# Side-chain changes in a minibinder against rubrerythrin

The starting design was an 89-residue minibinder, modelled with its first and fourth helices lying against a helical surface of rubrerythrin from Bacillota.

Target sequence: MDYGYYDYGYYIGLVKRLEEYIQDELQDSAYYKELAKLAPTDFSKEIILGFSQDEAMHAENFQRTYYMITGRYYMPGPIEPIVISDYEDALKQRVLAETRDYKKYGEEYLMAPNKYLKDLFFNTRTVEAQHAMRISILFEED

Starting design: MTNRELLFAIAWAYVAYLETGEEKYYKKILALIKEVGRQNPGAKEAMEKTVEALYELYVAMQNDPELFDDKLGKFQIRFLNLVLAVRAS

Predicted complex (target, then binder):
Amino acid sequence: MDYGYYDYGYYIGLVKRLEEYIQDELQDSAYYKELAKLAPTDFSKEIILGFSQDEAMHAENFQRTYYMITGRYYMPGPIEPIVISDYEDALKQRVLAETRDYKKYGEEYLMAPNKYLKDLFFNTRTVEAQHAMRISILFEED
Amino acid sequence: MTNRELLFAIAWAYVAYLETGEEKYYKKILALIKEVGRQNPGAKEAMEKTVEALYELYVAMQNDPELFDDKLGKFQIRFLNLVLAVRAS
């Protein structure tokens, strides 16, 4: 009972968290598309668009996982309006956001009960940490 | 190596360090951060603070996953401040 119940409870919780993560990643992908429009150089723009693509891929991977568990895809809500008043301030805020996401997905990695989920969250968290470092480098380029 | 090349090398060594935990990547990041400070004297204090945060991250990786998360955030902010100091130099 306890062993099977814990596995069941984990997946119920994971499904709810995946819904949030899918929505978050789609929001972040859209955010980076808007941020890229403000980039002062083509080099910075291409890097930021790469971040947008990475976040969209994370959402897709989470949807595939959600489908594997539930038999259906999650229907995302709308993207919240994105307003960026200062490019460099937005970069600083994105460093903090990517660091929070690294911690979040790192916790999922530690909890994950099998190789598929461990690989999913390990790879996702590593990309988030890489984004944080590369955002910092954009200040030198710009 | 240019500042750009040094900073990108740091970023790649950092990812390798996060993936493996291997001391050689800590040492590579450390050497590259010190070279940034050498080439940019106006950023020396920021470099030293970044080195300190990197060491704290290294110690946390060996000993305490919860402390690691805090030290990771600190290191990333100190690195941001180093890049800003290099730009201002």
């Amino acid at each position: 009972m306890d062993y099977g119940y814990y596995d069941y409870g984990y997946y119920i919780g994971l499904v709810k968290r995946l819904e949030e993560y899918i929505q978050d990643e789609l929001q972040d992908s859209a955010y980076y598309k808007e941020l890229a429009k403000l980039a002062p150089t083509d080099f910075s723009k291409e890097i930021i668009l790469g971040f947008s693509q990475d976040e969209a891929m994370h959402a897709e991977n989470f949807q595939r996982t959600y489908y594997m568990i539930t038999g259906r895809y999650y229907m995302p809500g709308p993207i919240e309006p994105i307003v960026i008043s200062d490019y460099e301030d937005a970069l600083k805020q994105r460093v903090l956001a990517e660091t929070r996401d690294y911690k979040k997905y790192g916790e999922e990695y530690l909890m994950a009960p099998n190789k598929y989920l461990k690989d999913l969250f390990f790879n996702t968290r590593t990309v988030e940490a890489q984004h944080a470092m590369r955002i910092s480098i954009l200040f030198e380029e710009d | 190596m240019t500042n750009r090349e040094l900073l990108f090398a740091i970023a790649w060594a950092y990812v390798a360090y996060l993936e493996t935990g291997e001391e050689k990547y800590y040492k590579k990041i450390l050497a590259l951060i010190k070279e940034v400070g050498r080439q940019n004297p106006g950023a020396k204090e920021a470099m030293e603070k970044t080195v300190e945060a990197l060491y704290e991250l290294y110690v946390a990786m060996q000993n305490d996953p919860e402390l690691f998360d805090d030290k990771l955030g600190k290191f990333q902010i100190r690195f941001l401040n180093l890049v800003l100091a290099v730009r201002a130099s």

On binder helix 1, Arg4 formed a salt bridge with target Glu141, Leu7 and Phe8 met target Ile137, and Tyr14 touched target Met133. On helix 4, Phe75 and Phe79 shared that methionine, Gln76 hydrogen-bonded to target Thr99, and Asp70 and Arg87 paired with target Lys103 and Glu88, respectively. All structures and binding changes described here were computational predictions, not experimental observations.

## Step 1

It seemed that Phe75→Gln left predicted affinity much lower. The helix 4 phenylalanine had rested against target Met133, and the variant could not be placed reliably on the target. A polar amide was probably a poor substitute for a ring beside this nonpolar side chain.

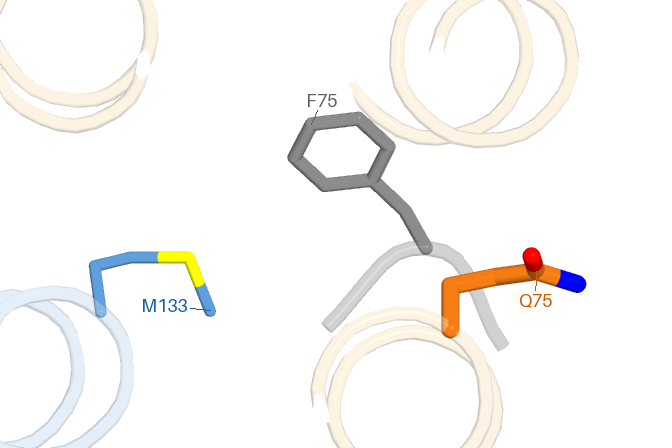
Phe75→Gln beside target Met133, with the old side chain in gray, the new one in orange and the target in blue. Throughout, dashed lines are the polar contacts of just the one model drawn; some don't hold up in repeat predictions, and the text doesn't count them.

## Step 2

Introduced into the starting design, Glu19→Gly + Leu80→Tyr was a setback for predicted binding. Glu19 had only grazed target Phe122 and Thr126, whereas Leu80 lay against target Ser136 and Phe139. No dependable binding arrangement emerged. Glycine may have loosened helix 1, or tyrosine may have crowded the interface.

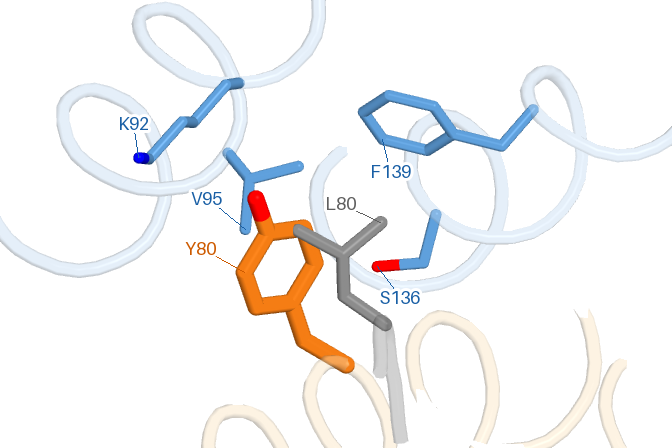
Leu80→Tyr with target Lys92, Val95, Ser136 and Phe139.

## Step 3

The Tyr14→Phe variant was predicted to bind about as strongly as the starting design. Without its hydroxyl, the helix 1 ring kept target Met133 but lost target Ala129, while other contacts came and went. The hydroxyl appeared dispensable, but the mutation was not kept.

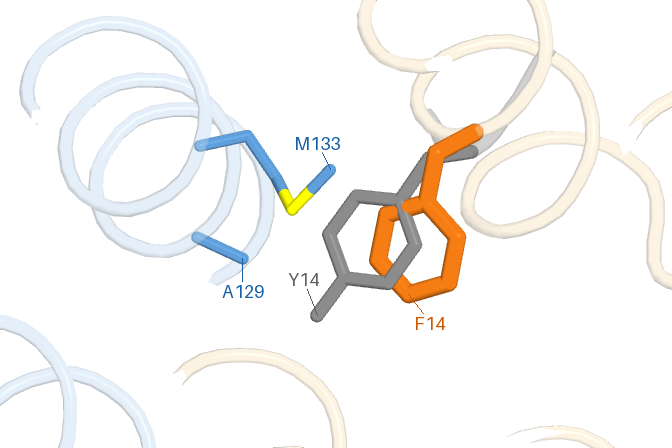
Tyr14→Phe beside target Ala129 and Met133.

## Step 4

The computed effect of Asn3→His + Phe79→Tyr on affinity was roughly neutral. His3 settled against target Glu140, which asparagine had scarcely reached. Tyr79 retained target Met133 but gave up target Ser136 and Ile137. Gains and losses may have cancelled, and neither mutation was carried forward.

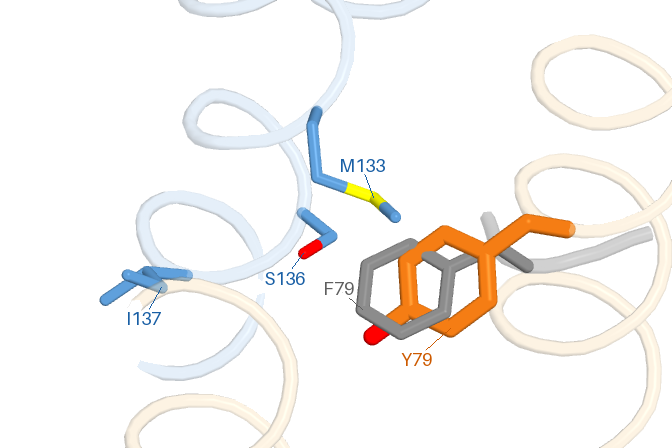
Phe79→Tyr with target Met133, Ser136 and Ile137.

## Step 5

When Asp69→Leu was introduced, the predicted verdict was a large improvement in binding. The helix 4 aspartate had made only marginal contact with target Tyr102 and Lys103. Leucine lay against target Tyr102, Gly106 and Glu107, and binder Pro65 gained contact with target Leu110. A nonpolar side chain plausibly filled the space over the glycine without the cost of burying a charge. This variant became the best design so far.

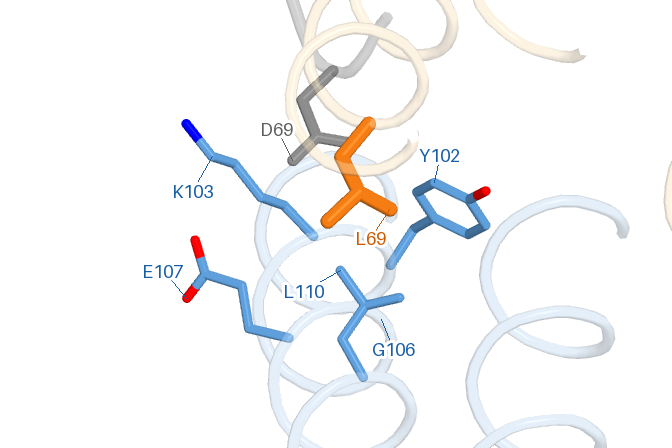
Asp69→Leu among target Tyr102, Lys103, Gly106, Glu107 and Leu110.

## Step 6

Arg4→Tyr + Gln76→Ile appeared to leave modelled affinity far below that of the Leu69 design. Tyr4 touched target Ile137 and Glu140 but could not replace the salt bridge to target Glu141. Ile76 met target Ala132 and Met133 but lacked the hydrogen bond to target Thr99. Either lost polar interaction could have contributed.

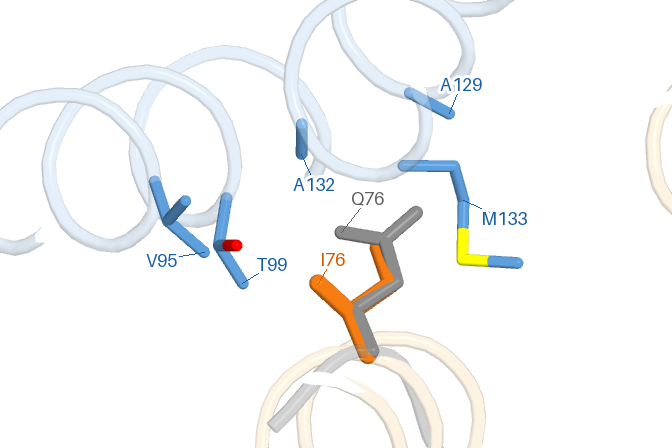
Gln76→Ile with target Val95, Thr99, Ala129, Ala132 and Met133.

## Step 7

In the best design so far, Leu72→Ile + Phe79→Leu set predicted binding back. Ile72 still met target Tyr102, while Leu79 held target Met133 without reaching target Ser136 or Ile137. Binder Phe75 also lost its methionine contact. Reduced packing was a possible cause, as was placing a β-branched isoleucine within helix 4.

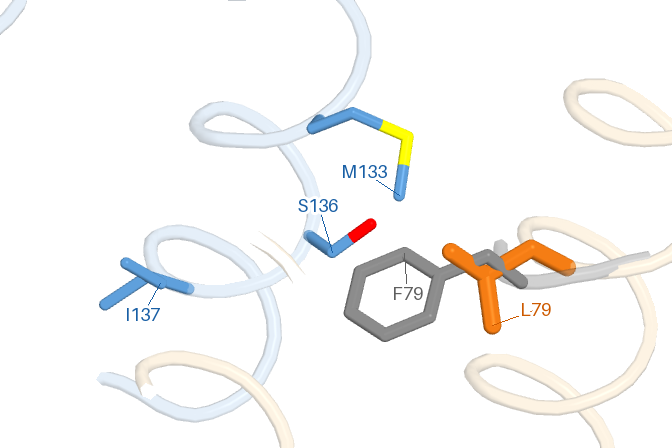
Phe79→Leu beside target Met133, Ser136 and Ile137.

## Step 8

The Phe68→Ala variant was computed to bind much more strongly than the best design so far. The helix 4 phenylalanine had merely brushed target Tyr102 and Arg125, and alanine made no persistent target contact, so the contacts did not explain the gain. Removing a bulky ring may have let the helix settle better. Ala68 was carried forward with Leu69.

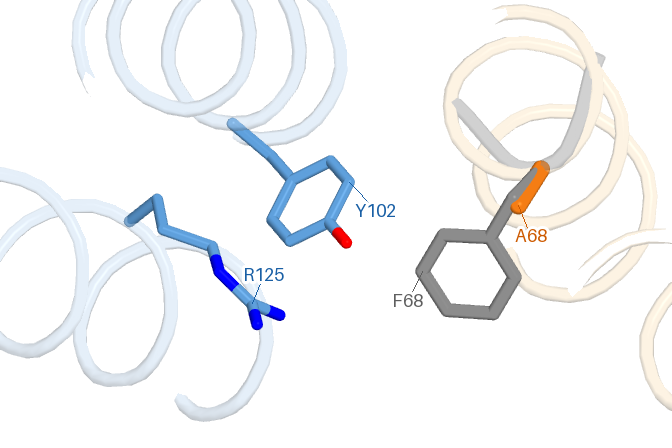
Phe68→Ala with target Tyr102 and Arg125.

## Step 9

The expected effect of Phe75→Tyr on affinity was detrimental. Both rings touched target Met133, leaving no evident cause among the contacts. Together with the glutamine in step 1, this suggested that position 75 tolerated polar groups poorly, even on an aromatic ring.

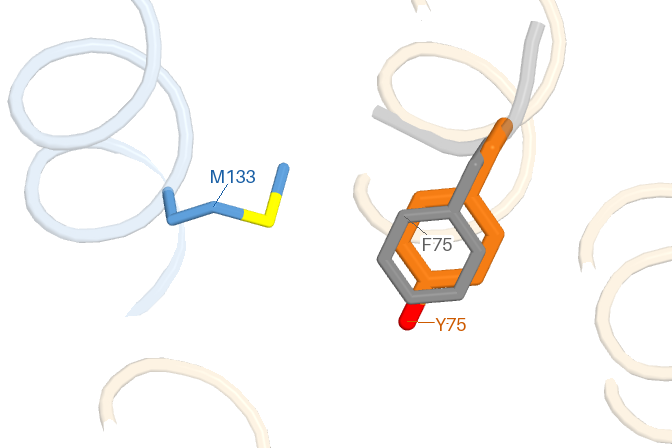
Phe75→Tyr next to target Met133.

## Step 10

With Phe8→Ser + Arg87→Asp, the prediction was severely impaired binding. Ser8 lost target Phe43 and hardly reached target Ile137. Arg87 had formed a salt bridge with target Glu88 and a hydrogen bond to the backbone of target Phe139. Aspartate lost both and, despite a backbone hydrogen bond with target Glu140, put a negative charge near that acidic residue. Repulsion plausibly contributed, although the mutations were not separated.

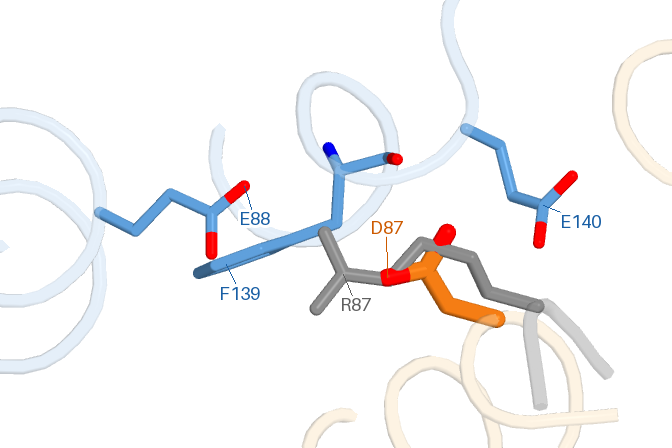
Arg87→Asp with target Glu88, Phe139 and Glu140.

## Step 11

Tyr14→Arg seemed to lower predicted affinity sharply. Tyrosine had leaned on target Met133, and the variant had no reliable placement. Since phenylalanine had been tolerated here, the site probably preferred an uncharged ring to a flexible, charged chain.

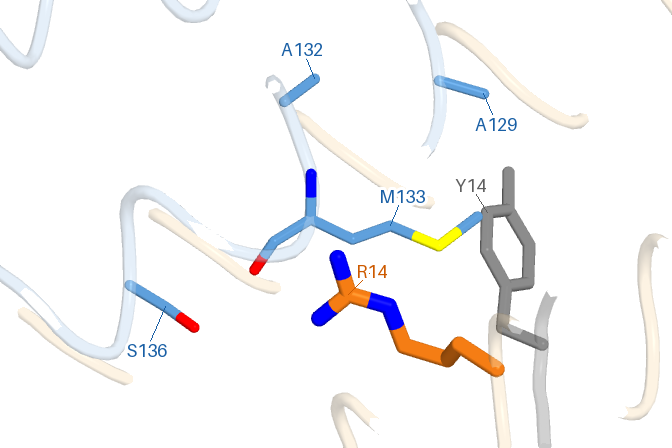
Tyr14→Arg with target Ala129, Ala132, Met133 and Ser136.

## Step 12

Introduced into the best design so far, Leu72→Tyr was an essentially neutral change for modelled binding. Either side chain rested against target Tyr102, suggesting room for a ring but no advantage from one. Leucine was retained.

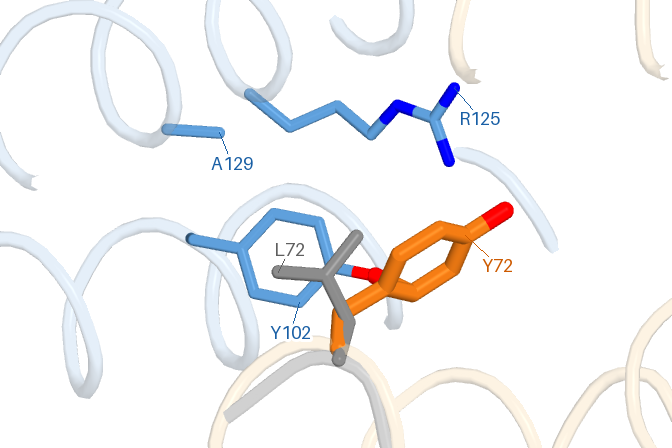
Leu72→Tyr with target Tyr102, Arg125 and Ala129.

## Step 13

The Phe8→Asn variant was expected to bind about as well as the best design so far. Asparagine kept target Ile137 but lost target Phe43, while binder Ile77 gained target Leu96. The ring thus seemed nonessential, hinting that Asp87 had been the larger problem in step 10, though serine and asparagine need not behave alike. Phe8 stayed.

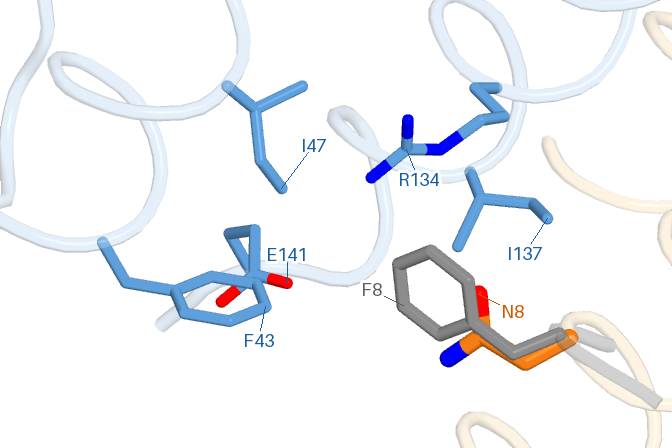
Phe8→Asn among target Phe43, Ile47, Arg134, Ile137 and Glu141.

## Step 14

The predicted effect of Gln76→Phe on affinity was strongly detrimental. The ring touched target Thr99, Tyr102, Ala129, Ala132 and Met133, but the hydrogen bond to the threonine disappeared, and binder Phe79 lost target Ile137. The broader contact may have reflected crowding rather than a good fit.

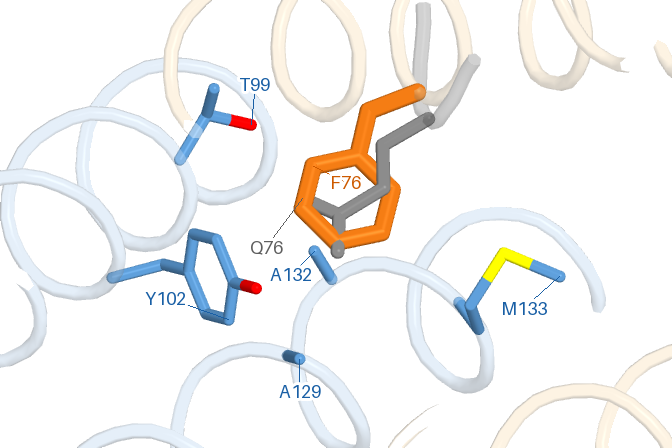
Gln76→Phe among target Thr99, Tyr102, Ala129, Ala132 and Met133.

## Step 15

When Leu7→Tyr + Glu66→Trp was introduced, the computed verdict was improved binding. Tyr7 touched target Ile137 and Glu140, as leucine had. On helix 4, Glu66 had scarcely met target Leu110, whereas tryptophan spread across target Glu107, Leu110 and Met111. Covering this largely nonpolar patch was a plausible source of the gain, but neither mutation was tested alone. Both joined the best design so far.

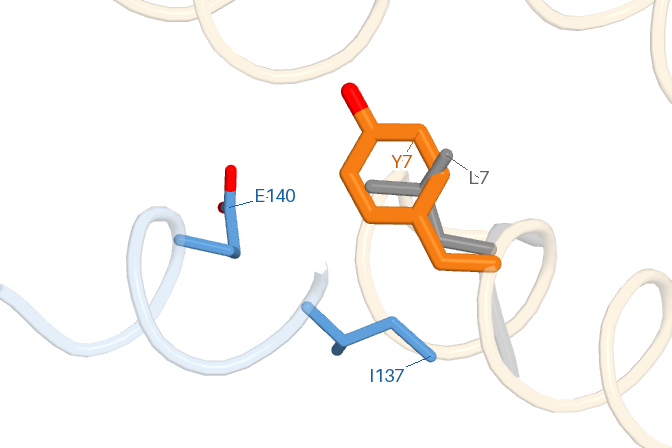
Leu7→Tyr beside target Ile137 and Glu140.

## Step 16

Phe79→Arg + Arg87→Met appeared to leave predicted affinity far lower. No trustworthy bound arrangement was obtained. One mutation put a charge where a ring had covered target Met133, Ser136 and Ile137, and the other removed the charge paired with target Glu88. Either could have unsettled helix 4 on the target.

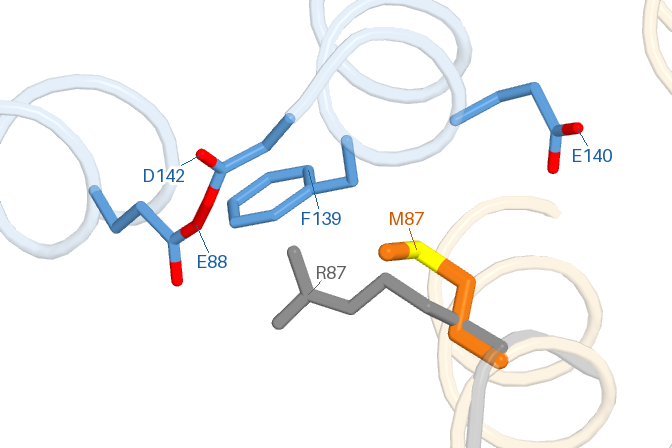
Arg87→Met, with the variant overlaid on the earlier design's pose, beside target Glu88, Phe139, Glu140 and Asp142.

## Step 17

In the best design so far, Tyr14→Phe + Arg87→Lys made little difference to predicted binding. Phe14 again met target Met133. Lys87 preserved the bonds to target Glu88 and the backbone of target Phe139, and added a salt bridge with target Asp142. Conserving the ring and the positive charge apparently sufficed, but the pair was not adopted.

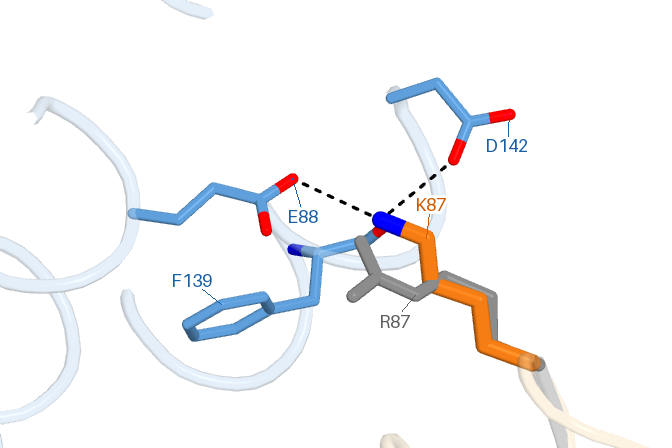
Arg87→Lys with target Glu88, Phe139 and Asp142.

## Step 18

The Gln76→Tyr variant was modelled as binding much more weakly than the best design so far. Tyrosine pressed against target Thr99, Ala129, Ala132 and Met133, yet its hydroxyl did not replace glutamine's hydrogen bond. Like phenylalanine, it was probably too bulky here.

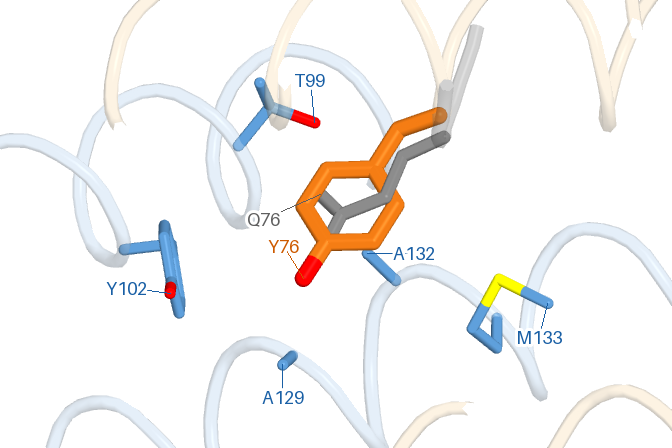
Gln76→Tyr with target Thr99, Tyr102, Ala129, Ala132 and Met133.

## Step 19

The computed effect of Gln76→Arg on affinity was severely detrimental. Arginine kept a hydrogen bond to target Thr99 and also touched target Tyr102, Ala129 and Ala132. That bond alone therefore seemed insufficient, and glutamine's size and neutrality probably mattered too.

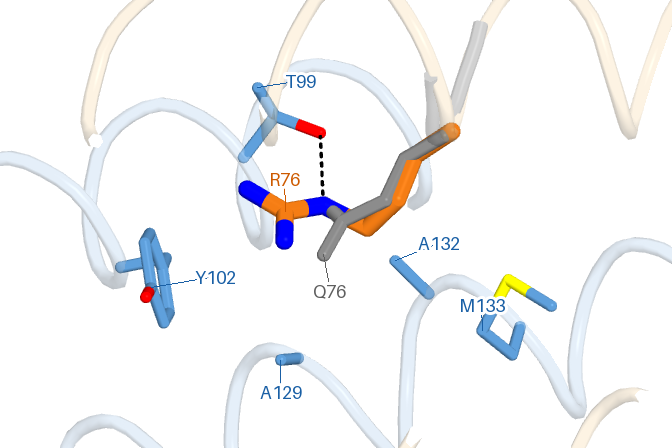
Gln76→Arg among target Thr99, Tyr102, Ala129, Ala132 and Met133.

## The final design

The best design overall came from step 15 and carried Leu7→Tyr + Glu66→Trp + Phe68→Ala + Asp69→Leu. It was predicted to bind far better than the start, with a confidently modelled interface.

Final sequence: MTNRELYFAIAWAYVAYLETGEEKYYKKILALIKEVGRQNPGAKEAMEKTVEALYELYVAMQNDPWLALDKLGKFQIRFLNLVLAVRAS

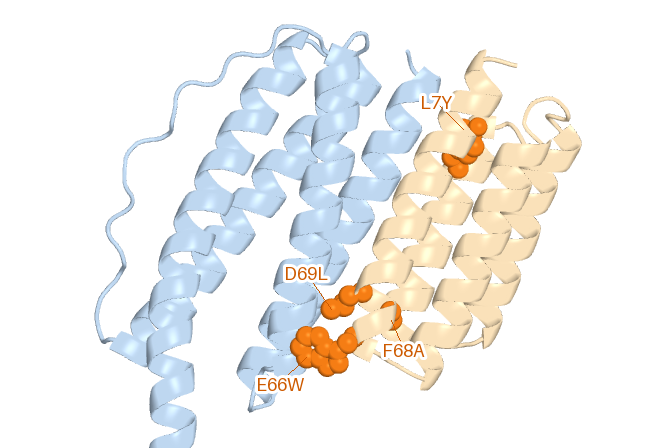
The whole final complex, with the target in pale blue, the binder in pale orange and side chains that differ from the start as orange spheres.

## What this target wants from a binder

The predictions favored uncharged rings around target Met133: phenylalanine at binder position 75, phenylalanine or tyrosine at 14, and probably an aromatic residue at 79, which was only changed in pairs. At binder position 76, they favored glutamine, hydrogen-bonded to target Thr99, over every replacement tried. Paired mutations also pointed to keeping positive charges at binder positions 4 and 87, opposite target Glu141 and Glu88.

The largest predicted gains lay early in helix 4, from leucine at 69 over target Tyr102 and Gly106, and from a small alanine at 68. Tryptophan at 66, facing target Leu110 and Met111, was favored in combination with tyrosine at 7. Binder positions 8 and 72 tolerated asparagine and tyrosine, respectively.

The predictions argued against polar groups at binder position 75, arginine at 14, bulky or charged residues at 76 and, less directly, a negative charge at 87 near the target's acidic C-terminus.